User: The target is a DUF3224 domain-containing protein: MSIHTKSDFKISSWDQRPYDEPKEGPKLLQTDVKRSFQGDIEAESIAVLLMCQADDGSAGYVATEKVVGRIGSRSGSFVIQHGGAVASGNVTDSFGYVVPGSGTDELQGLRGHCVWHHDEHEATFTLDYDIE

The starting minibinder is: NDDNIEIKPKDIEIKNGIVRVYLEFESYKQVLVAAKRLLKGSEIITVFAASDWTLVTAEKNGKEFSVMYSGSLIVLEAPKELKDDLLEIVKEAN

Backbone model:
């Protein structure tokens, strides 16, 4: 049975660095991000994003993010991988999951899927998880 | 729509030749109002609206800068030589 969680998040650091900038064609960037979570998850995180920005405004990213803190009363760390794309102004192909085997301490055996919500009313992170 | 907000720097970081101006707000609605004001009068080059942040690259007076916004935070970023230009953008957004 998966358990649903909901947390607010804040970005505390955004350090983007291009690593391929052709004069024409897509640009590639690495962005180092720090984040905090408050709610069902109380934690801080570090992430590396690999981003592609196309000339026509389309874009995509993938990220690996290590989260350290607690889910409810369970303390430890875990890693999520997430990403998505934008084409013609619309988000496509979004995904998010806990990397199997990445949970430590009281989070050993953590599995789940996660979604970022960023709309006109709220900016929240949800994780539906189980432990086994 | 209540857009009576004050837009002012919470922190300014210069690292590796890049200036970042951090702006913090009480809600995401305030962030959206502020981002719109900060981009007023700029030419939008790209918009990357992910599910957990939006990153806009824009140009004003021939000078390129970016605006990232997410949750309760906006980050303005440009080459460090444009620090005063970013601060003027913040001032003009009020």
């Amino acid at each position: 049975m998966s358990i649903h969680t909901k947390s607010d998040f804040k970005i505390s650091s955004w350090d983007q660095r291009p690593y391929d900038e052709p004069k024409e064609g897509p640009k590639l960037l690495q962005t180092d991000v720090k984040r905090s979570f408050q709610g069902d998850i109380e934690a801080e995180s570090i992430a590396v994003l690999l981003m592609c920005q196309a000339d026509d405004g389309s874009a995509g990213y993938v990220a690996t993010e290590k989260v350290v803190g607690r889910i409810g009363s369970r303390s430890g760390s875990f890693v999520i991988q997430h990403g998505g794309a934008v084409a013609s102004g619309n988000v496509t192909d979004s995904f998010g999951y806990v990397v199997p085997g990445s949970g430590t301490d009281e989070l050993q055996g953590l599995r789940g899927h996660c979604v970022w919500h960023h709309d006109e009313h709220e900016a929240t992170f949800t994780l539906d998880y189980d432990i086994e | 729509n209540d857009d009576n907000i004050e837009i002012k720097p919470k922190d300014i970081e210069i690292k590796n030749g890049i200036v970042r101006v951090y702006l913090e707000f009480e809600s995401y609605k305030q962030v959206l109002v502020a981002a719109k004001r900060l981009l007023k009068g700029s030419e939008i080059i790209t918009v990357f609206a992910a599910s957990d942040w939006t990153l806009v690259t824009a140009e004003k007076n021939g000078k390129e800068f970016s605006v990232m916004y997410s949750g309760s935070l906006i980050v303005l970023e440009a080459p460090k030589e444009l620090k005063d230009d970013l601060l003027e953008i913040v001032k003009e957004a009020n």

Expert: All structures and changes in binding discussed here are computed predictions, not laboratory measurements.

User: What does Val47Ser do to the binder?

Expert: It is predicted to be tolerated, and the starting design remains the current lead. Valine and serine both only graze target Gly57 from the binder's third strand, so little seems to depend on this side chain.

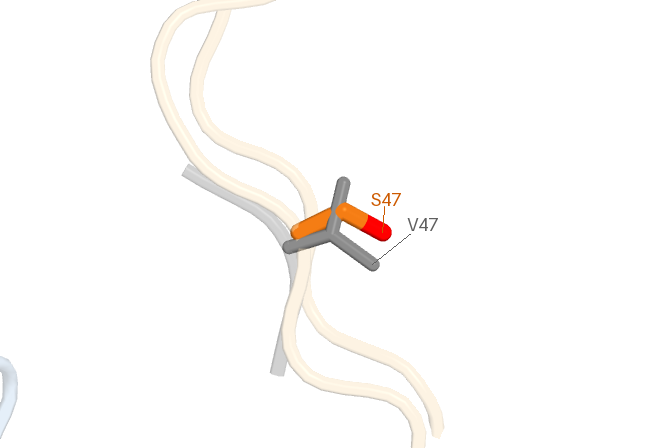
Val47Ser, with the old side chain gray and the new one orange; target residues, blue in other close-ups, are too distant to appear. In every panel, a dashed line is a polar contact in that particular model; the text goes by what most predictions agree on, which may be fewer bonds.

User: And Met68Phe?

Expert: This candidate underperforms in silico and is dropped. Methionine on strand 5 rests against target Ile11 and Trp14. Phenylalanine cannot be placed reliably, so a poor fit of the rigid ring is only a guess.

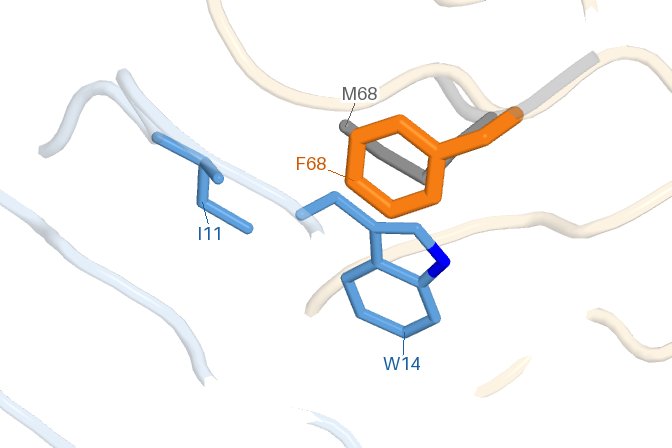
Met68Phe beside target Ile11 and Trp14.

User: What about Asn16Arg?

Expert: It outperforms the starting design in silico and becomes the current lead. The loop asparagine has no lasting target contact, whereas arginine forms a salt bridge with target Asp15 and lies against target Arg17. Those gains apparently outweigh having two positive charges close together.

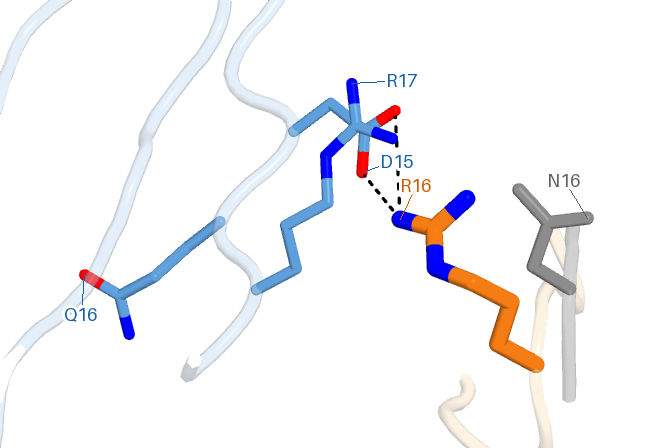
Asn16Arg with target Asp15, Gln16 and Arg17.

User: How does Thr46His/Phe48Met fare?

Expert: The pair is predicted to be advantageous, and both strand 3 mutations are kept. Where threonine makes no consistent contact, histidine meets target Gln53 and Gly57 and hydrogen-bonds to the backbone of Ala54 and Ser58. Methionine retains phenylalanine's contacts with target Met51, Ala59, Gly60 and Tyr61 but loses Val86. Contacts also shift elsewhere, and this candidate alone cannot apportion the credit.

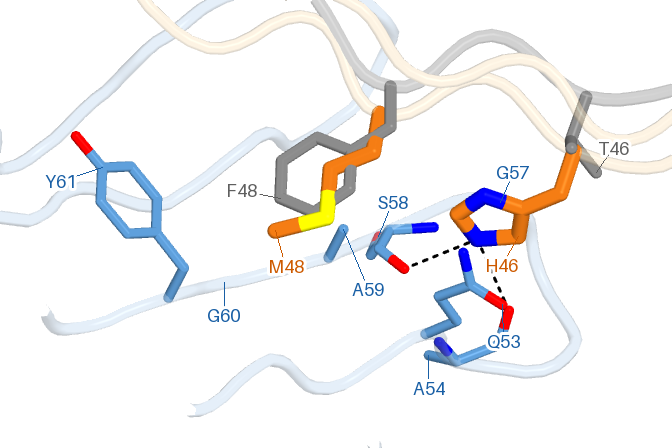
Thr46His/Phe48Met with target Gln53, Ala54 and Gly57 through Tyr61.

User: What happens with Lys29Arg?

Expert: The prediction is essentially unchanged, so lysine stays. On helix 1, a backbone hydrogen bond to target Glu120 gives way to a salt bridge with that residue and a hydrogen bond to target His121, seemingly an even trade.

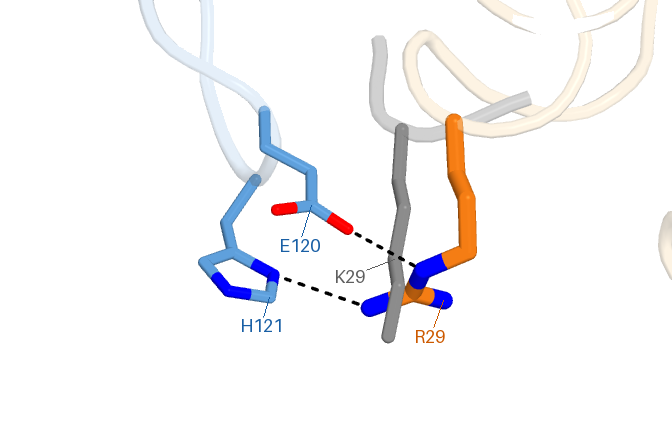
Lys29Arg near target Glu120 and His121.

User: And Glu77Val?

Expert: This candidate outperforms the current lead in silico by a wide margin and replaces it. Valine on strand 6 gives up glutamate's hydrogen bond to target Gln16 but still touches it. Binder Ser66 now hydrogen-bonds to that glutamine, while binder Ile18 and Val75 reach target Arg17 and Trp14, respectively. A small, uncharged, strand-favoring residue may let the sheet settle closer.

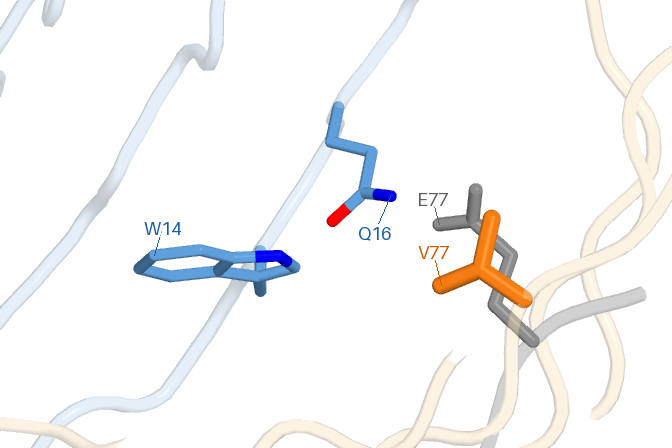
Glu77Val with target Trp14 and Gln16.

User: What does Ala49Pro do?

Expert: Proline is predicted to be tolerated but is not adopted. Alanine on strand 3 only brushes target Val86 and Val91; proline sits more fully against Val86, without evident benefit.

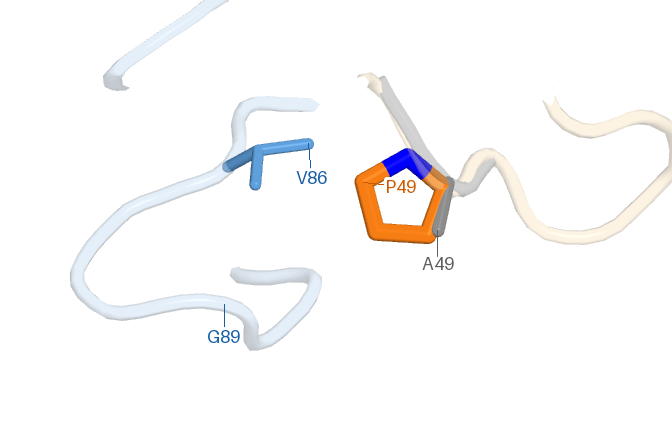
Ala49Pro near target Val86 and Gly89.

User: What about the reversal, Met48Phe?

Expert: It is neutral in silico, so methionine stays. Phenylalanine exchanges contact with target Met51 for Val86, and either hydrophobic side chain seems adequate. This suggests that binder His46 accounts for the earlier paired gain.

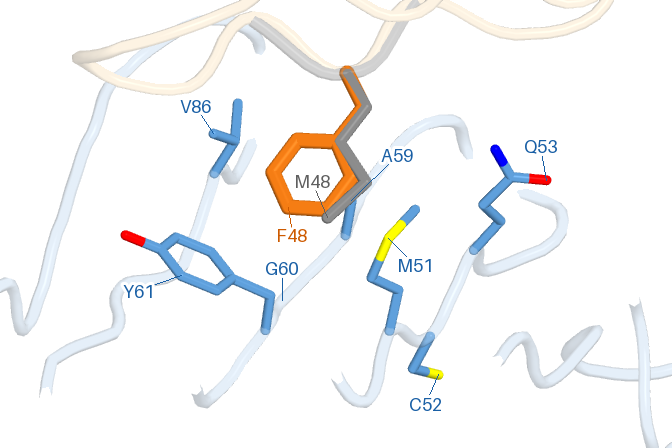
Met48Phe among target Met51, Ala59, Gly60, Tyr61 and Val86.

User: And Asn61Asp?

Expert: The mutation is predicted to be tolerated, leaving the current lead in place. Neither residue engages the target consistently from this loop, which probably explains why the added charge matters little.

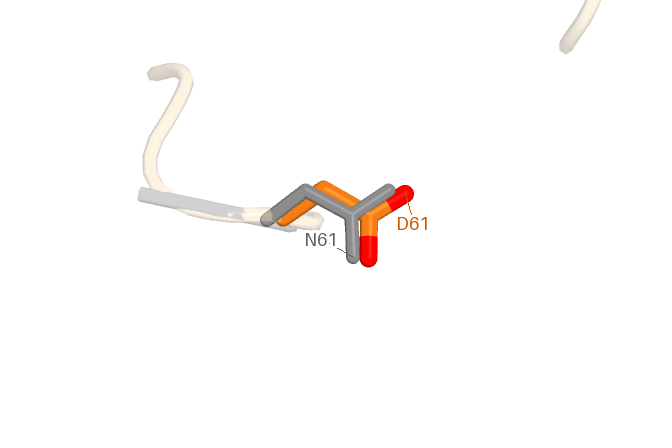
Asn61Asp, with no target residue near enough to draw.

User: How does Arg16Pro compare?

Expert: It is predicted to be damaging, and arginine is retained. A backbone hydrogen bond to target Arg17 appears, but both this position and binder Lys15 lose their salt bridges to target Asp15. That supports the idea that this loop benefits from charge pairing.

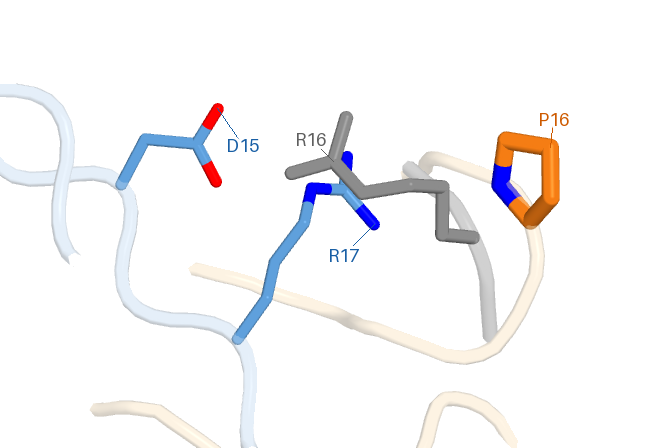
Arg16Pro beside target Asp15 and Arg17.

User: What comes of Tyr28His?

Expert: It comes out level in silico and is not carried forward. Both rings lie along target His118, Asp119 and Glu120 from helix 1, and histidine's added hydrogen bond to target His118 brings no apparent advantage.

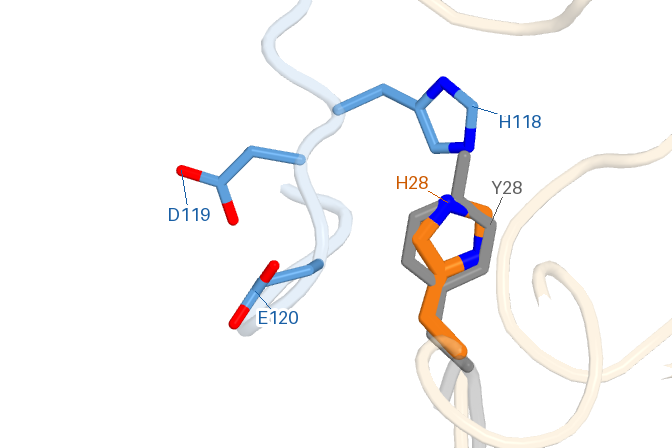
Tyr28His with target His118, Asp119 and Glu120.

User: And Asp52Pro?

Expert: This candidate underperforms in silico, so aspartate stays. The loop aspartate touches target Phe9 and Trp116 and forms a salt bridge with Arg35. Proline contacts target Tyr61 and Trp116 but cannot pair with a charge, and the hydrogen bonding between binder Ser51 and target His118 changes. Either the lost bridge or a reshaped loop could be responsible.

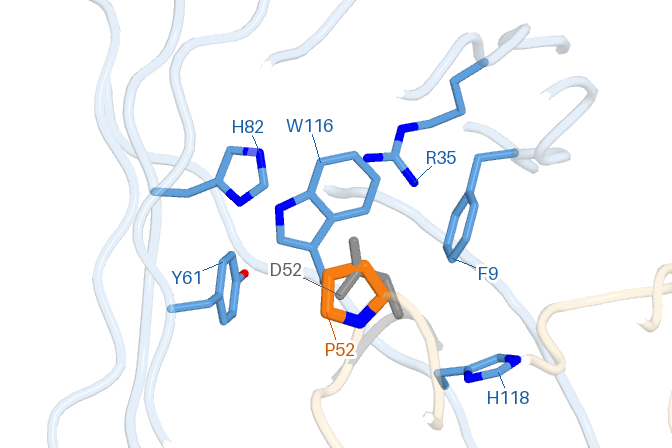
Asp52Pro among target Phe9, Arg35, Tyr61, Trp116 and His118.

User: What does Ile18Lys do?

Expert: Lysine is predicted to be damaging and is set aside. Isoleucine on strand 2 leans against target Arg17, whereas lysine merely skims target Gln16 and Pro18. Lost packing is a likely cause, perhaps compounded by a positive charge near that arginine.

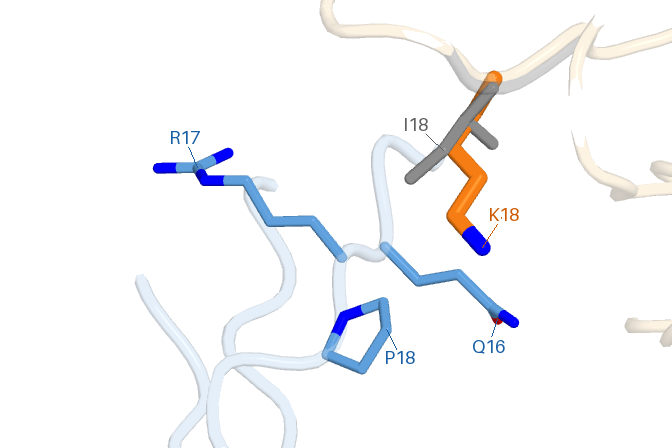
Ile18Lys near target Gln16, Arg17 and Pro18.

User: How about Ser72Asp?

Expert: Predicted to be advantageous, this mutation joins the current lead. The loop serine hardly reaches target Lys10, but aspartate forms a salt bridge with it, which plausibly explains the gain. Binder Tyr22 also picks up a hydrogen bond to target Ser13.

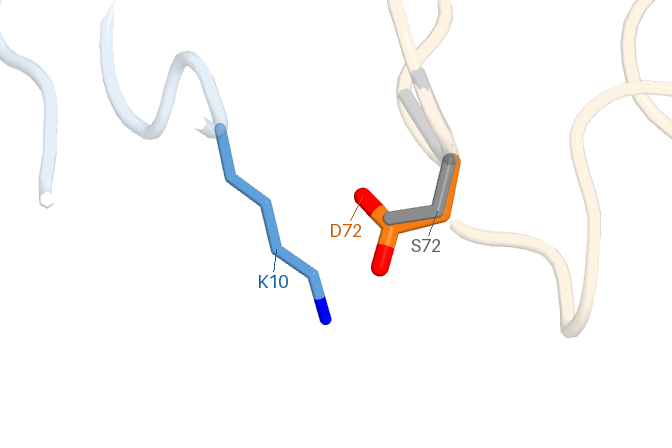
Ser72Asp beside target Lys10.

User: And Asp52Trp/Ser70Thr?

Expert: Together they underperform in silico, and neither is kept. Tryptophan spreads over a broad target patch including Phe9, Ile11, Trp14, Leu49 and Trp116 and hydrogen-bonds to Tyr61, but forfeits the salt bridge to Arg35. Threonine on strand 5 touches target Ile11, as serine does. Binder Tyr22, Trp53 and Leu55 all lose contacts. The missing charge would fit the result for Asp52Pro, though crowding or the threonine could contribute.

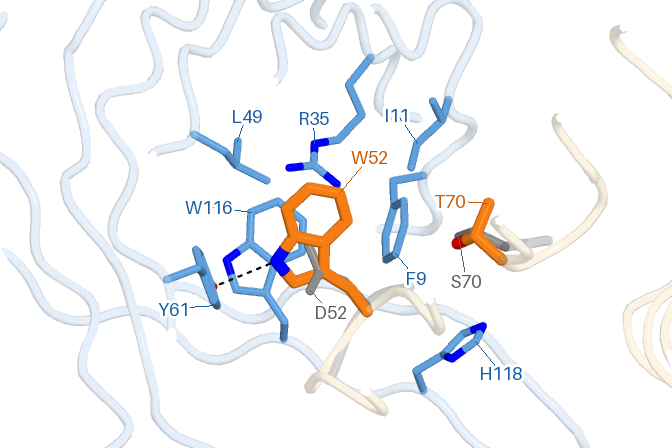
Asp52Trp/Ser70Thr with target Phe9, Ile11, Arg35, Leu49, Tyr61 and Trp116.

User: What happens with Trp53Ile/Gly71Asp?

Expert: These loop mutations are predicted to be severely damaging and are discarded. Tryptophan spans target Ile11, Trp14, Leu49, Met51 and Tyr61, while isoleucine reaches only Trp14. Aspartate gains a salt bridge to target Lys10 and contact with Ala123, but glycine's backbone hydrogen bond to target His118 disappears. Uncovering the hydrophobic patch is probably costly, although the two effects cannot be separated.

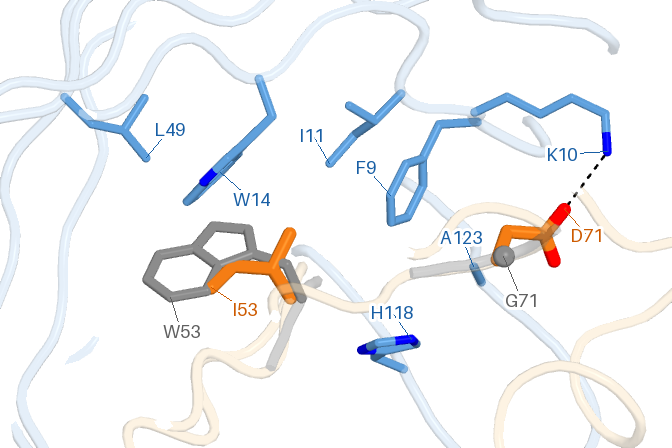
Trp53Ile/Gly71Asp with target Lys10, Ile11, Trp14, Leu49, His118 and Ala123.

User: And Leu73Arg?

Expert: In silico it underperforms the current lead, which keeps leucine. Leucine on strand 6 nestles against target Ile11 and Ser12; arginine instead hydrogen-bonds to the Ile11 backbone. Binder Met68 and Asp72 gain some contact, but binder Tyr22 loses its hydrogen bond to target Ser13. Nonpolar packing appears to suit this spot better.

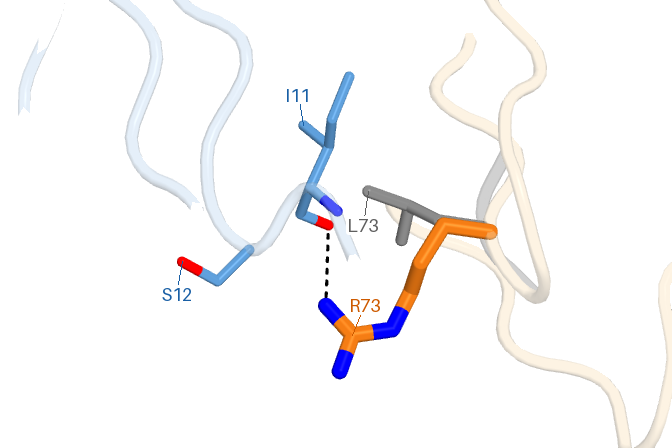
Leu73Arg beside target Ile11 and Ser12.

User: Which candidate ranks highest overall?

Expert: The one carrying Asn16Arg/Thr46His/Phe48Met/Ser72Asp/Glu77Val, which far outperforms the starting design in silico and has a confidently predicted interface. Its sequence is: NDDNIEIKPKDIEIKRGIVRVYLEFESYKQVLVAAKRLLKGSEIIHVMAASDWTLVTAEKNGKEFSVMYSGDLIVLVAPKELKDDLLEIVKEAN

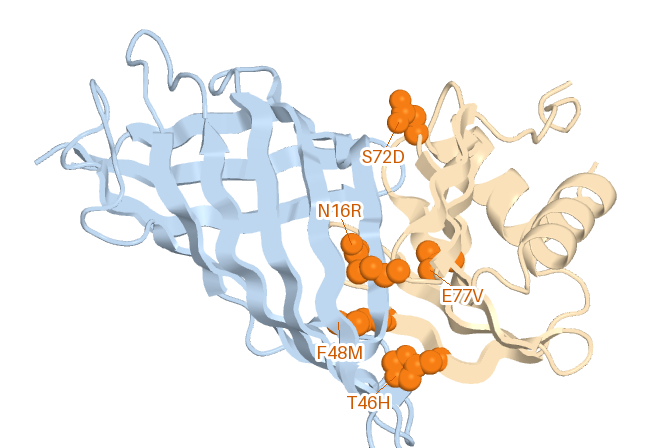
The final complex, with the target pale blue, the binder pale orange and side chains that differ from the start as orange spheres.

User: What does this target want from a binder?

Expert: The predictions favor a hydrophobic center, with binder Trp53 over the patch around target Trp14 and Tyr61, flanked by binder Met68, Leu73 and either methionine or phenylalanine at position 48. Near target Gln16 and Arg17, they favor the binder's nonpolar Val77 and Ile18.

Around that center, they favor matched charges: binder Arg16 with target Asp15, binder Asp52 with target Arg35, and binder Asp72 with target Lys10. Binder His46 adds hydrogen bonds to the target backbone. Binder positions 28, 29, 47, 49 and 61 accept the substitutions tried without benefit.

In the binder, the predictions argue against proline at 16 or 52, positive residues at 18 or 73, phenylalanine at 68 and glutamate at 77. The paired mutations also suggest caution about enlarging Asp52, shrinking Trp53 or replacing Gly71, since new contacts need not repay those they displace.